# Side-chain swaps in a minibinder against a Rummeliibacillus minor capsid protein

The target is a minor capsid protein from Rummeliibacillus.

Target sequence: MMFNFDRLIAKYSSTFTAKITTEGYYDDGGKYHKGETKDIPYTGAVMPMTAKSVYASGGKYTTSDAKLYIKTRLKEGTKITYDNHLYTVQDEKSYERFGGFFYYVLKAVDSFA

Starting binder sequence: QESEEASEEVDEVFSDYSGRLITPETEALYSEIRSIKVTDEESLAEFFDLAIDLAKAIAAQLQ

In silico complex, binder last:
Amino acid sequence: MMFNFDRLIAKYSSTFTAKITTEGYYDDGGKYHKGETKDIPYTGAVMPMTAKSVYASGGKYTTSDAKLYIKTRLKEGTKITYDNHLYTVQDEKSYERFGGFFYYVLKAVDSFA
Amino acid sequence: QESEEASEEVDEVFSDYSGRLITPETEALYSEIRSIKVTDEESLAEFFDLAIDLAKAIAAQLQ
């Protein structure tokens, strides 16, 4: 990697949880095994959207959304909970060769129904 | 909050490139990053944005 962001990211990281769902499958005997959903802890640097980032998005993001800098890959669409807020993982940018991390937008989930 | 510690961490990110921050763009970005007082989540987010911007600018120089 060209730059080592490991210490910077680790210094400002916190723990959040992701809902990870395994798919159901049929075994060799034809028995169905139902998928499971588990809350799995992850560590990453969660940052608020700055006004600059909101403007650069052209209205795609708002100040309710967040940015994630993390050393492990997450599947897009994964639901995560951070600081009692629910987000959907979106818009991966792989900085793995560049800085040893992955970047995601955390899109706030609208709770109004 | 920890502006000296944040500056130290950013210096480590760019330690291999310290002699190559000679363009006006990269020098200005590095100076801007070191001037940020990290006191809250918003200033920390700006600090992260600038650190990545500087890394991108250096990478562009090395092409």

All structures and binding effects described here are predicted by computation rather than measured in a laboratory.

## Step 1: Phe14Val

In the prediction, Phe14Val renders the binder no more or less sticky than the baseline, the best design so far. Phe14, in the binder's first helix, rests against target Phe3, whereas the smaller valine makes no lasting contact. Binder Ala59 now meets Phe3, which may compensate. The starting design remains the baseline.

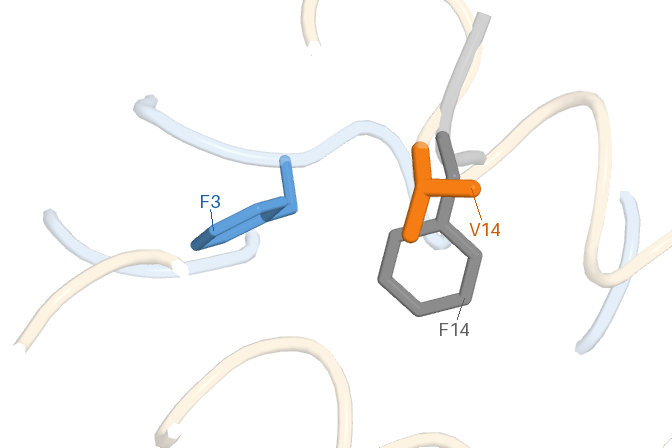
Phe14Val beside target Phe3, with the old side chain gray, the new one orange and the target blue. Dashes in these pictures mark polar contacts in a single prediction; the discussion ignores those that don't recur across predictions.

## Step 2: Glu12Arg

Our model estimates that Glu12Arg diminishes binding. The first-helix glutamate forms a salt bridge with target Arg7, while the arginine only grazes target Met2. The binder shifts, and its Glu9 leaves target Arg7 and Leu8 for Phe3 and Asn4. Binder Glu5 takes up Arg7, apparently without making up for the charge reversal. The swap is dropped.

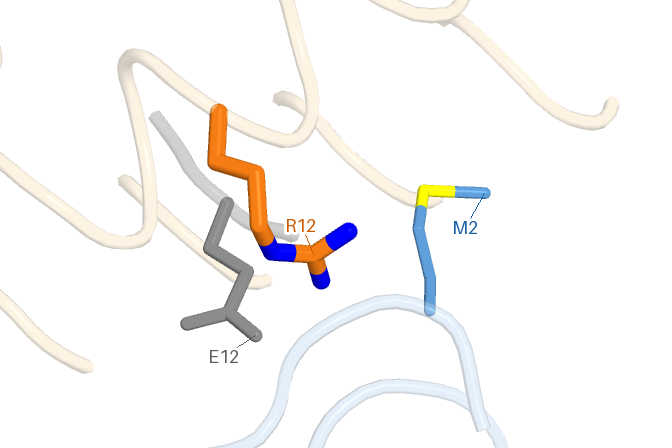
Glu12Arg near target Met2, with the old binder overlaid on the new pose.

## Step 3: Glu2Asp

Glu2Asp likely makes the binder neither tighter nor looser. Glu2, in the binder's opening loop, only brushes target Tyr12, and the shorter aspartate has no regular partner. There seems to be little here to lose, and the baseline stands.

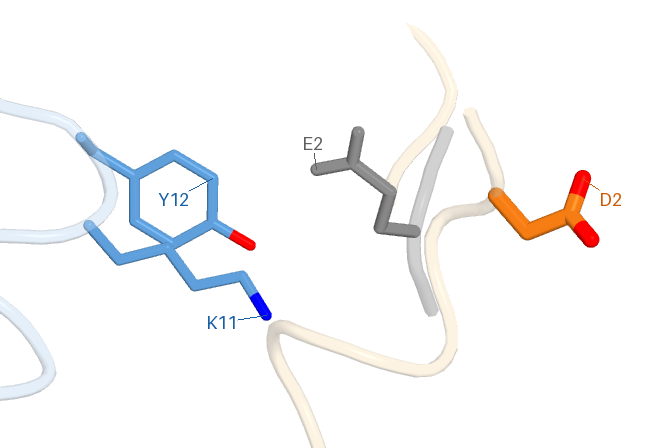
Glu2Asp with target Lys11 and Tyr12.

## Step 4: Glu42Arg

With Glu42Arg, predicted affinity is neither raised nor lowered. This third-helix glutamate skims target Pro48 and Thr50, and the arginine skims only Pro48. Neither forms a salt bridge, which may explain why the sign of the charge matters so little. The swap is not kept.

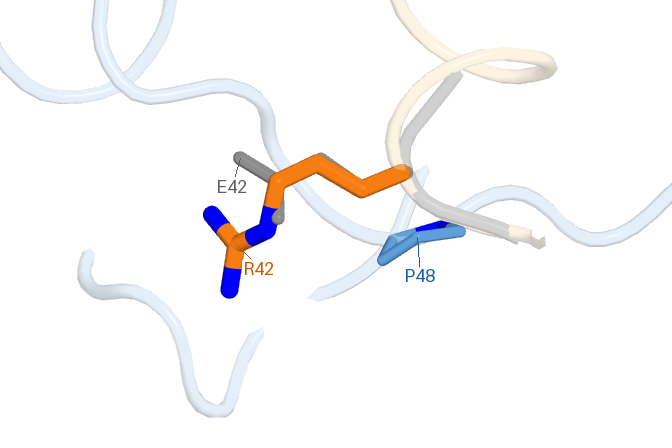
Glu42Arg beside target Pro48.

## Step 5: Ala51Leu

Ala51Leu leaves the modelled binder about as sticky as before. The third-helix alanine lightly touches target Phe5, and leucine extends to Leu8 without packing firmly on either. Binder Tyr17 gains contact with target Met2, but binder Glu5 loses its salt bridge to target Lys11. The baseline is retained.

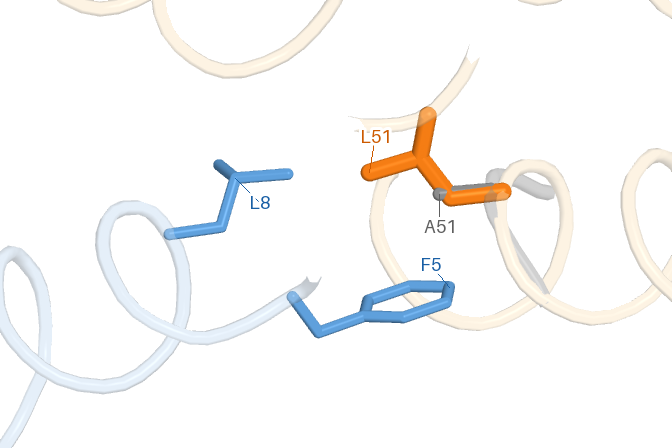
Ala51Leu with target Phe5 and Leu8.

## Step 6: Ala6Ile, Glu12Met, Phe14Ile and Phe48Gly

Together, Ala6Ile, Glu12Met, Phe14Ile and Phe48Gly are estimated to diminish binding, and the complex cannot be modelled reliably. In the baseline, third-helix Phe48 lies against target Leu8, Ile9, Tyr12, Ala45, Met47 and Tyr69. Glycine would vacate this largely hydrophobic site and is unfavorable in helices. That is a plausible cause, but methionine also removes the acid facing target Arg7, and no swap is isolated. All are discarded.

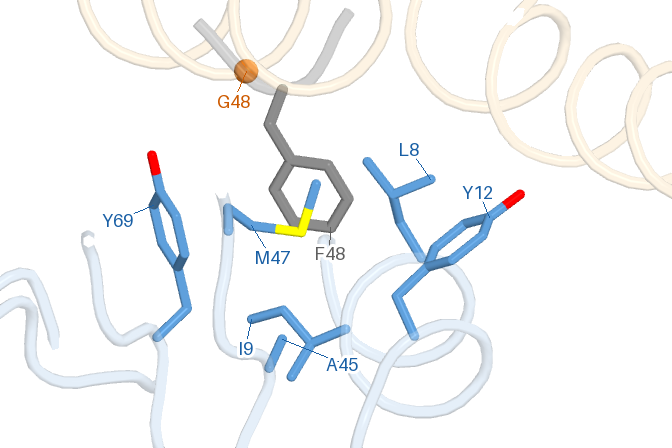
Phe48Gly with target Leu8, Ile9, Tyr12, Ala45, Met47 and Tyr69.

## Step 7: Asp49Glu and Ile58Leu

Asp49Glu with Ile58Leu is expected to give a binder neither tighter nor looser. Both lie in the third helix. The longer glutamate keeps the salt bridge to target Lys67 and adds hydrogen bonds to target Thr50 and Ser53, while leucine meets target Phe3 as isoleucine does. The added bonds bring no evident net gain, perhaps because they replace bonds to water. Neither swap is adopted here.

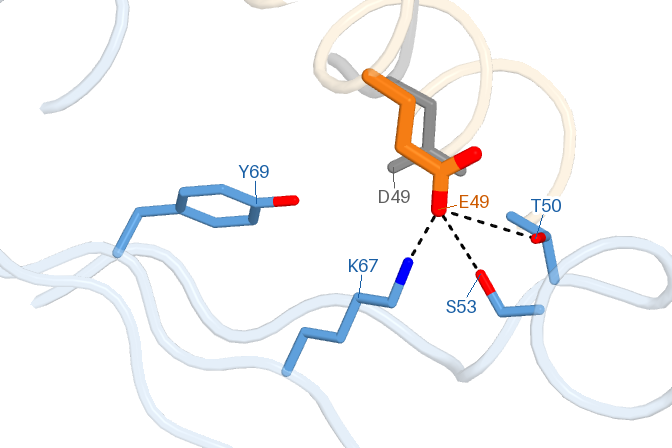
Asp49Glu with target Thr50, Ser53, Lys67 and Tyr69.

## Step 8: Val13Ile and Glu42Leu

Consider Val13Ile with Glu42Leu: predicted affinity is raised greatly. In the first helix, isoleucine keeps valine's contacts with target Phe3 and Phe5 and also reaches Leu8. Leu42 settles against target Thr50, which the glutamate only skims. Binder Phe47 also gains target Leu8 and binder Glu8 pairs with target Arg7, although binder Phe48 loses target Ile9.

Fuller nonpolar packing probably explains the gain, but the share of each swap is unknown. Both enter the baseline.

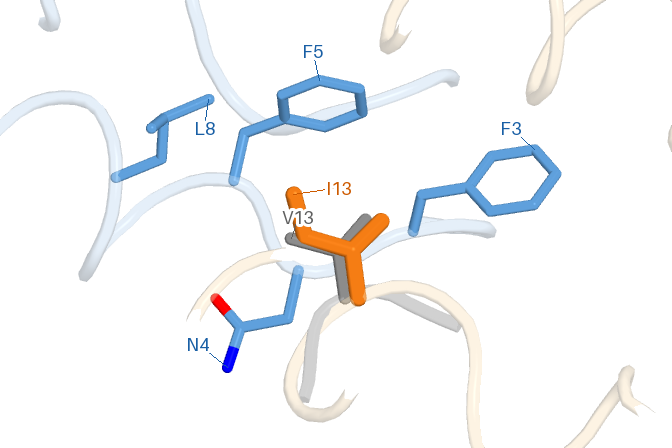
Val13Ile with target Phe3, Asn4, Phe5 and Leu8.

## Step 9: Phe14Val, Glu41Asp, Glu46Gln and Asp49Ser

Phe14Val, Glu41Asp, Glu46Gln and Asp49Ser render the modelled binder less sticky. Binder positions 41 and 46 keep their contacts, with target Pro48 and lightly with Thr50, and Val14 again gives up target Phe3. Ser49 loses the aspartate's salt bridge to target Lys67 and its hydrogen bond to Thr50. Bridges from binder Glu8 to target Arg7 and binder Asp53 to target Lys52 also disappear. Since Phe14Val alone is neutral in step 1, lost charge pairing is the likelier explanation. The set is dropped.

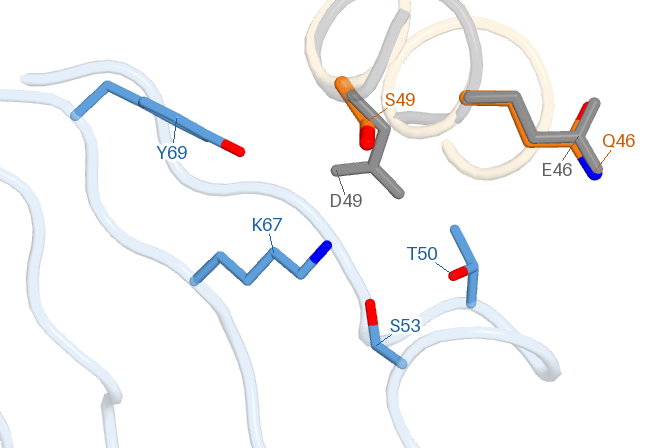
Asp49Ser and Glu46Gln with target Thr50, Ser53, Lys67 and Tyr69.

## Step 10: Glu41Gln, Phe48Arg, Asp53Glu and Ala55Ser

The model estimates that Glu41Gln, Phe48Arg, Asp53Glu and Ala55Ser sharply diminish binding, and it finds no dependable placement for the binder. Arginine would bring a charge to the hydrophobic site of binder Phe48, and serine a hydroxyl to target Phe3, Phe5 and Phe98. Burying polar groups is costly, so either could contribute, although the milder swaps cannot be excluded. None is kept.

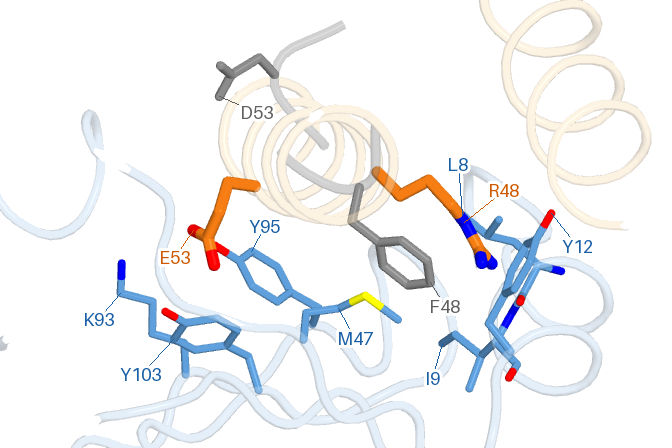
Phe48Arg and Asp53Glu overlaid on the earlier design's pose, with target Leu8, Ile9, Tyr12, Met47, Lys93, Tyr95 and Tyr103.

## Step 11: Ala55Met

Ala55Met likely makes the binder neither tighter nor looser. The flexible third-helix methionine keeps alanine's contacts with target Phe3, Phe5 and Phe98 and adds Tyr95 and Phe101. However, binder Lys56 loses its hydrogen bond to Tyr95 and its contact with Phe98, and binder Ala59 trades target Met2 for Phe98. Gains and losses appear to cancel, and the baseline holds.

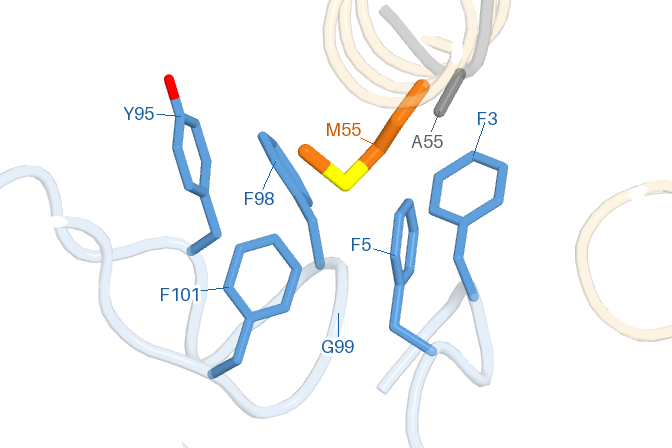
Ala55Met among target Phe3, Phe5, Tyr95, Phe98, Gly99 and Phe101.

## Step 12: Glu12Arg

With Glu12Arg on the current baseline, predicted affinity is lowered. The glutamate's hydrogen bond to target Asn4 and salt bridge to target Arg7 give way to a positive charge close to Arg7. Binder Glu8 also loses its bridge to that residue. Together with step 2, this suggests that the site disfavors a basic side chain. Glu12 stays.

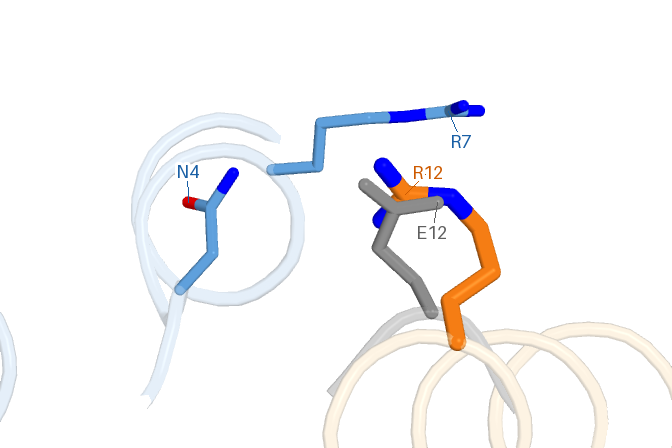
Glu12Arg with target Asn4 and Arg7.

## Step 13: Glu2Asn, Asp49Glu, Ala55Met and Ala59Ile

Glu2Asn, Asp49Glu, Ala55Met and Ala59Ile render the binder stickier in the prediction. Asn2 has no stable partner, while Glu49 and Met55 repeat their contacts from steps 7 and 11. At the end of the third helix, Ile59 lies against target Phe3 and Phe98 in place of alanine's contact with Met2. Binder Glu12 loses its bridge to target Arg7, and binder Lys56 its hydrogen bond to target Tyr95.

Because Glu49 and Met55 bring no gain in those earlier steps, Ile59 is a plausible contributor, perhaps jointly with Met55, but it is not tested alone. All four swaps join the baseline.

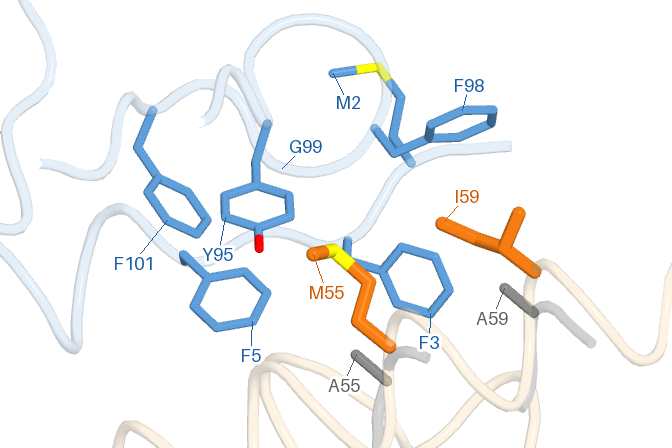
Ala55Met and Ala59Ile with target Met2, Phe3, Phe5, Tyr95, Phe98, Gly99 and Phe101.

## Step 14: Glu9Trp, Ala45Pro, Glu49Gln and Asp53Gly

Glu9Trp, Ala45Pro, Glu49Gln and Asp53Gly are estimated to diminish binding severely. Trp9 lies along target Arg7, Leu8 and Lys11 but cannot form the salt bridge to Arg7. Gln49 loses the bridge to target Lys67 and the hydrogen bonds to Thr50 and Ser53. Gly53 loses the bridge to target Lys52, and Pro45 keeps target Pro48 but not Met47. Removing these acids probably hurts, and proline and glycine may also destabilize the third helix. The set is rejected.

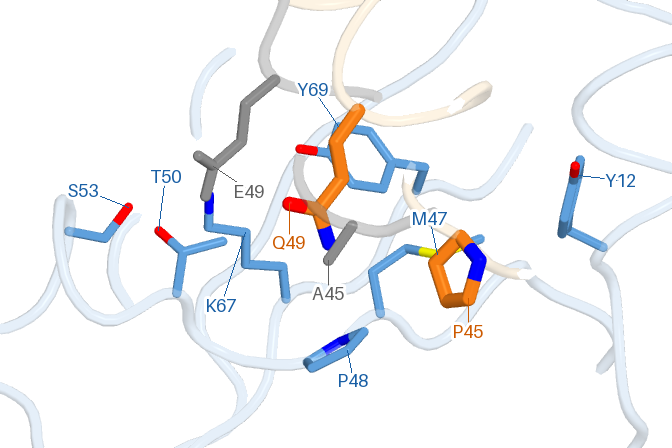
Glu49Gln and Ala45Pro with target Tyr12, Met47, Pro48, Thr50, Ser53, Lys67 and Tyr69.

## Step 15: Glu12Tyr, Glu41Phe, Leu44Phe and Lys56Leu

Glu12Tyr, Glu41Phe, Leu44Phe and Lys56Leu likely make a much looser binder. Yet the tyrosine keeps the hydrogen bond to target Asn4 and packs against Arg7. Binder Phe41 adds target Tyr12 and Met47, Phe44 adds target Leu8, and Leu56 still meets target Tyr95. Binder Phe48 loses target Ala45, but the contacts do not explain so large a decline. The baseline is unchanged.

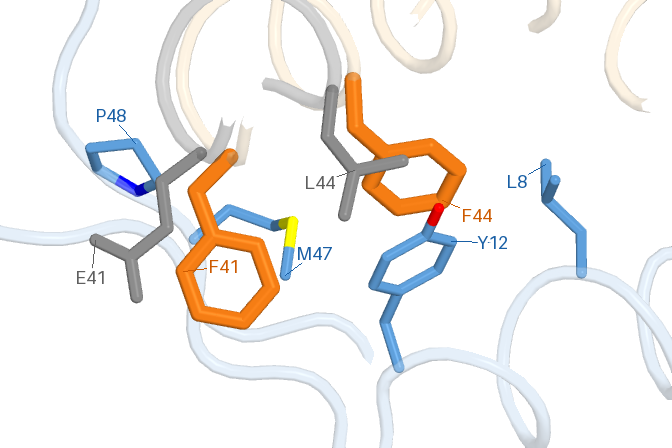
Leu44Phe and Glu41Phe with target Leu8, Tyr12, Met47 and Pro48.

## Step 16: Ser3Ile

Consider Ser3Ile: predicted affinity is raised. The serine, at the start of the first helix, has no lasting target contact. With isoleucine, the backbone at binder positions 2, 3 and 6 hydrogen-bonds to target Tyr12, and binder Gln1 rests against it. The benefit therefore seems to come from how the binder's N-terminus sits, rather than from packing by the new side chain. Ile3 enters the baseline.

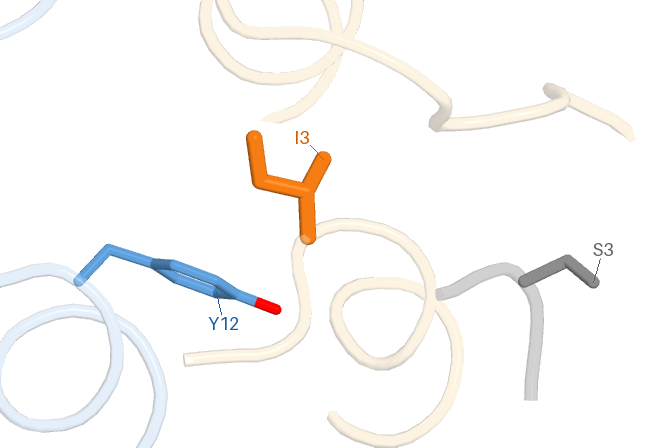
Ser3Ile near target Tyr12, with the old binder overlaid on the new pose.

## Step 17: Glu9Asp and Tyr17His

Glu9Asp with Tyr17His renders the modelled binder less sticky. Both lie in the first helix. Aspartate keeps the salt bridges to target Arg7 and Lys11 but no longer packs against Arg7. Histidine preserves the tyrosine's contacts with target Met2 and Phe3, including a hydrogen bond to the Met2 backbone. Binder Gln1 and Ala6 lose target Tyr12, so the shorter acid may unsettle the N-terminus, although histidine could also contribute. Neither is kept.

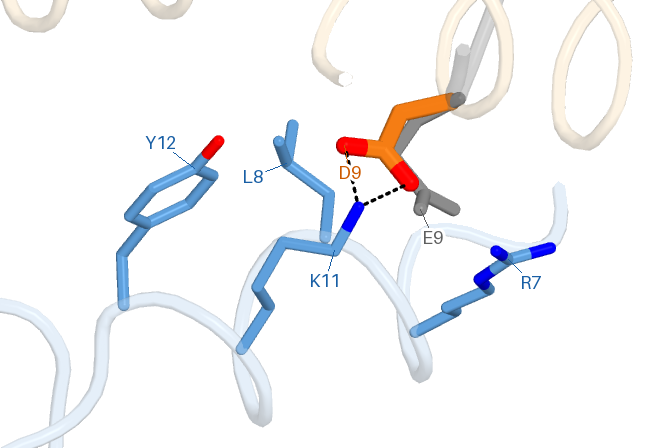
Glu9Asp with target Arg7, Leu8, Lys11 and Tyr12.

## Step 18: Ala6Val, Glu12Asp, Ala45Ile and Met55Tyr

The model estimates that Ala6Val, Glu12Asp, Ala45Ile and Met55Tyr greatly diminish binding, and the binder's placement becomes uncertain. In the baseline, binder Ala6 sits against target Tyr12, and binder Ala45 against target Met47 and Pro48, so branched replacements may crowd these sites. A rigid tyrosine may fit the target's aromatic cluster less readily than methionine, and aspartate shortens the reach toward target Arg7. The effects cannot be separated, and the set is dropped.

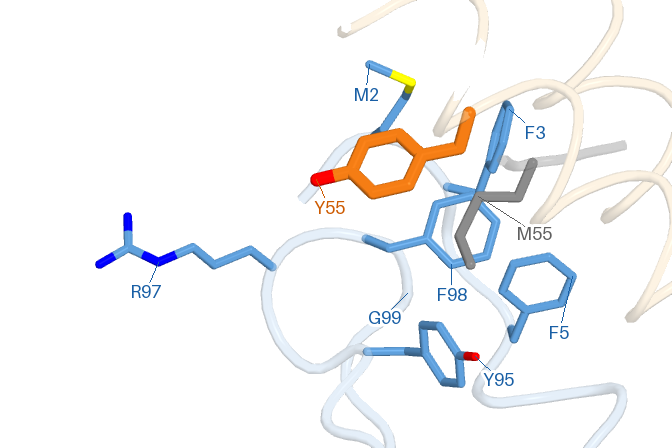
Met55Tyr with target Met2, Phe3, Phe5, Tyr95, Arg97, Phe98 and Gly99.

## Step 19: Glu9Lys, Leu42Pro, Ala45Val and Ile58Ala

Glu9Lys, Leu42Pro, Ala45Val and Ile58Ala likely make the binder far looser, and no trustworthy complex emerges. Lysine would put a positive charge where binder Glu9 pairs with target Arg7 and Lys11. Proline replaces the leucine on target Thr50, valine adds bulk beside target Met47, and alanine offers less surface to target Phe3. Repulsion is a reasonable suspect, but it is not isolated. The baseline stands.

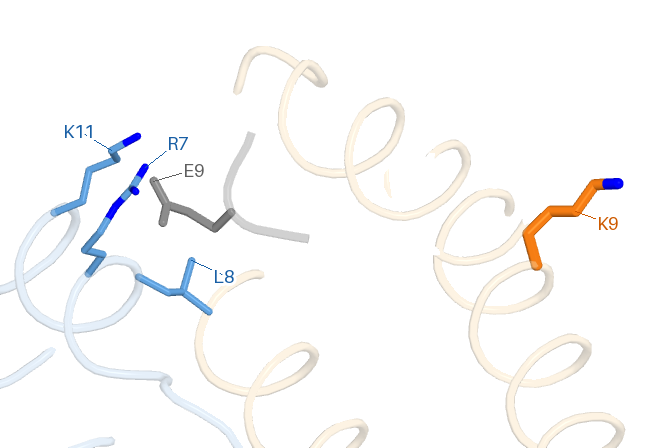
Glu9Lys overlaid on the earlier design's pose, with target Arg7, Leu8 and Lys11.

## Final design and target preferences

The best design is the baseline from step 16, which has a confidently modelled interface and is predicted to bind far better than the start. It carries Glu2Asn, Ser3Ile, Val13Ile, Glu42Leu, Asp49Glu, Ala55Met and Ala59Ile.

Final binder sequence: QNIEEASEEVDEIFSDYSGRLITPETEALYSEIRSIKVTDELSLAEFFELAIDLMKAIIAQLQ

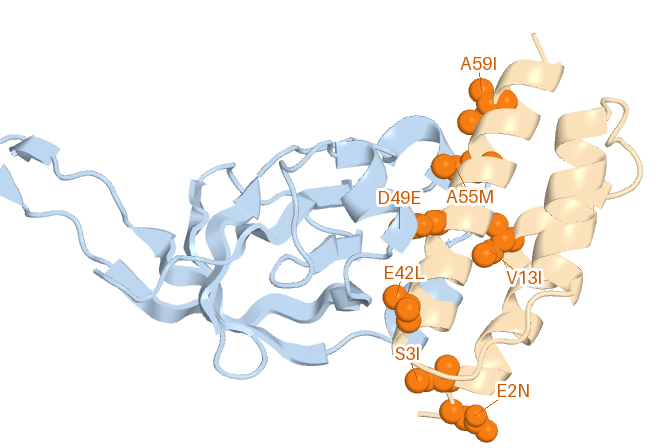
The final complex, with the target pale blue, the binder pale orange and the side chains that differ from the start as orange spheres.

The predictions favor a hydrophobic face formed by the binder's first and third helices. Binder Phe48 occupies the site around target Leu8, Tyr12, Met47 and Tyr69. Ile13, Ile52, Met55 and Ile59 together cover target Phe3, Phe5 and the neighboring aromatic residues, while Leu42 rests on target Thr50. Ile3 appears to help the binder's backbone engage target Tyr12.

Around this face, they favor acids: glutamates at binder positions 9 and 12 toward target Arg7, with Glu9 also reaching Lys11, either acid at 49 toward target Lys67, and Asp53 toward target Lys52.

The clearest thing to avoid is arginine at binder position 12. Evidence from combined swaps also argues against replacing Phe48 with glycine or arginine, removing the acids at 9 and 49, enlarging Ala6 or Ala45, and placing proline or glycine in the third helix. Adding bulky aromatics simply to gain contact is not favored either.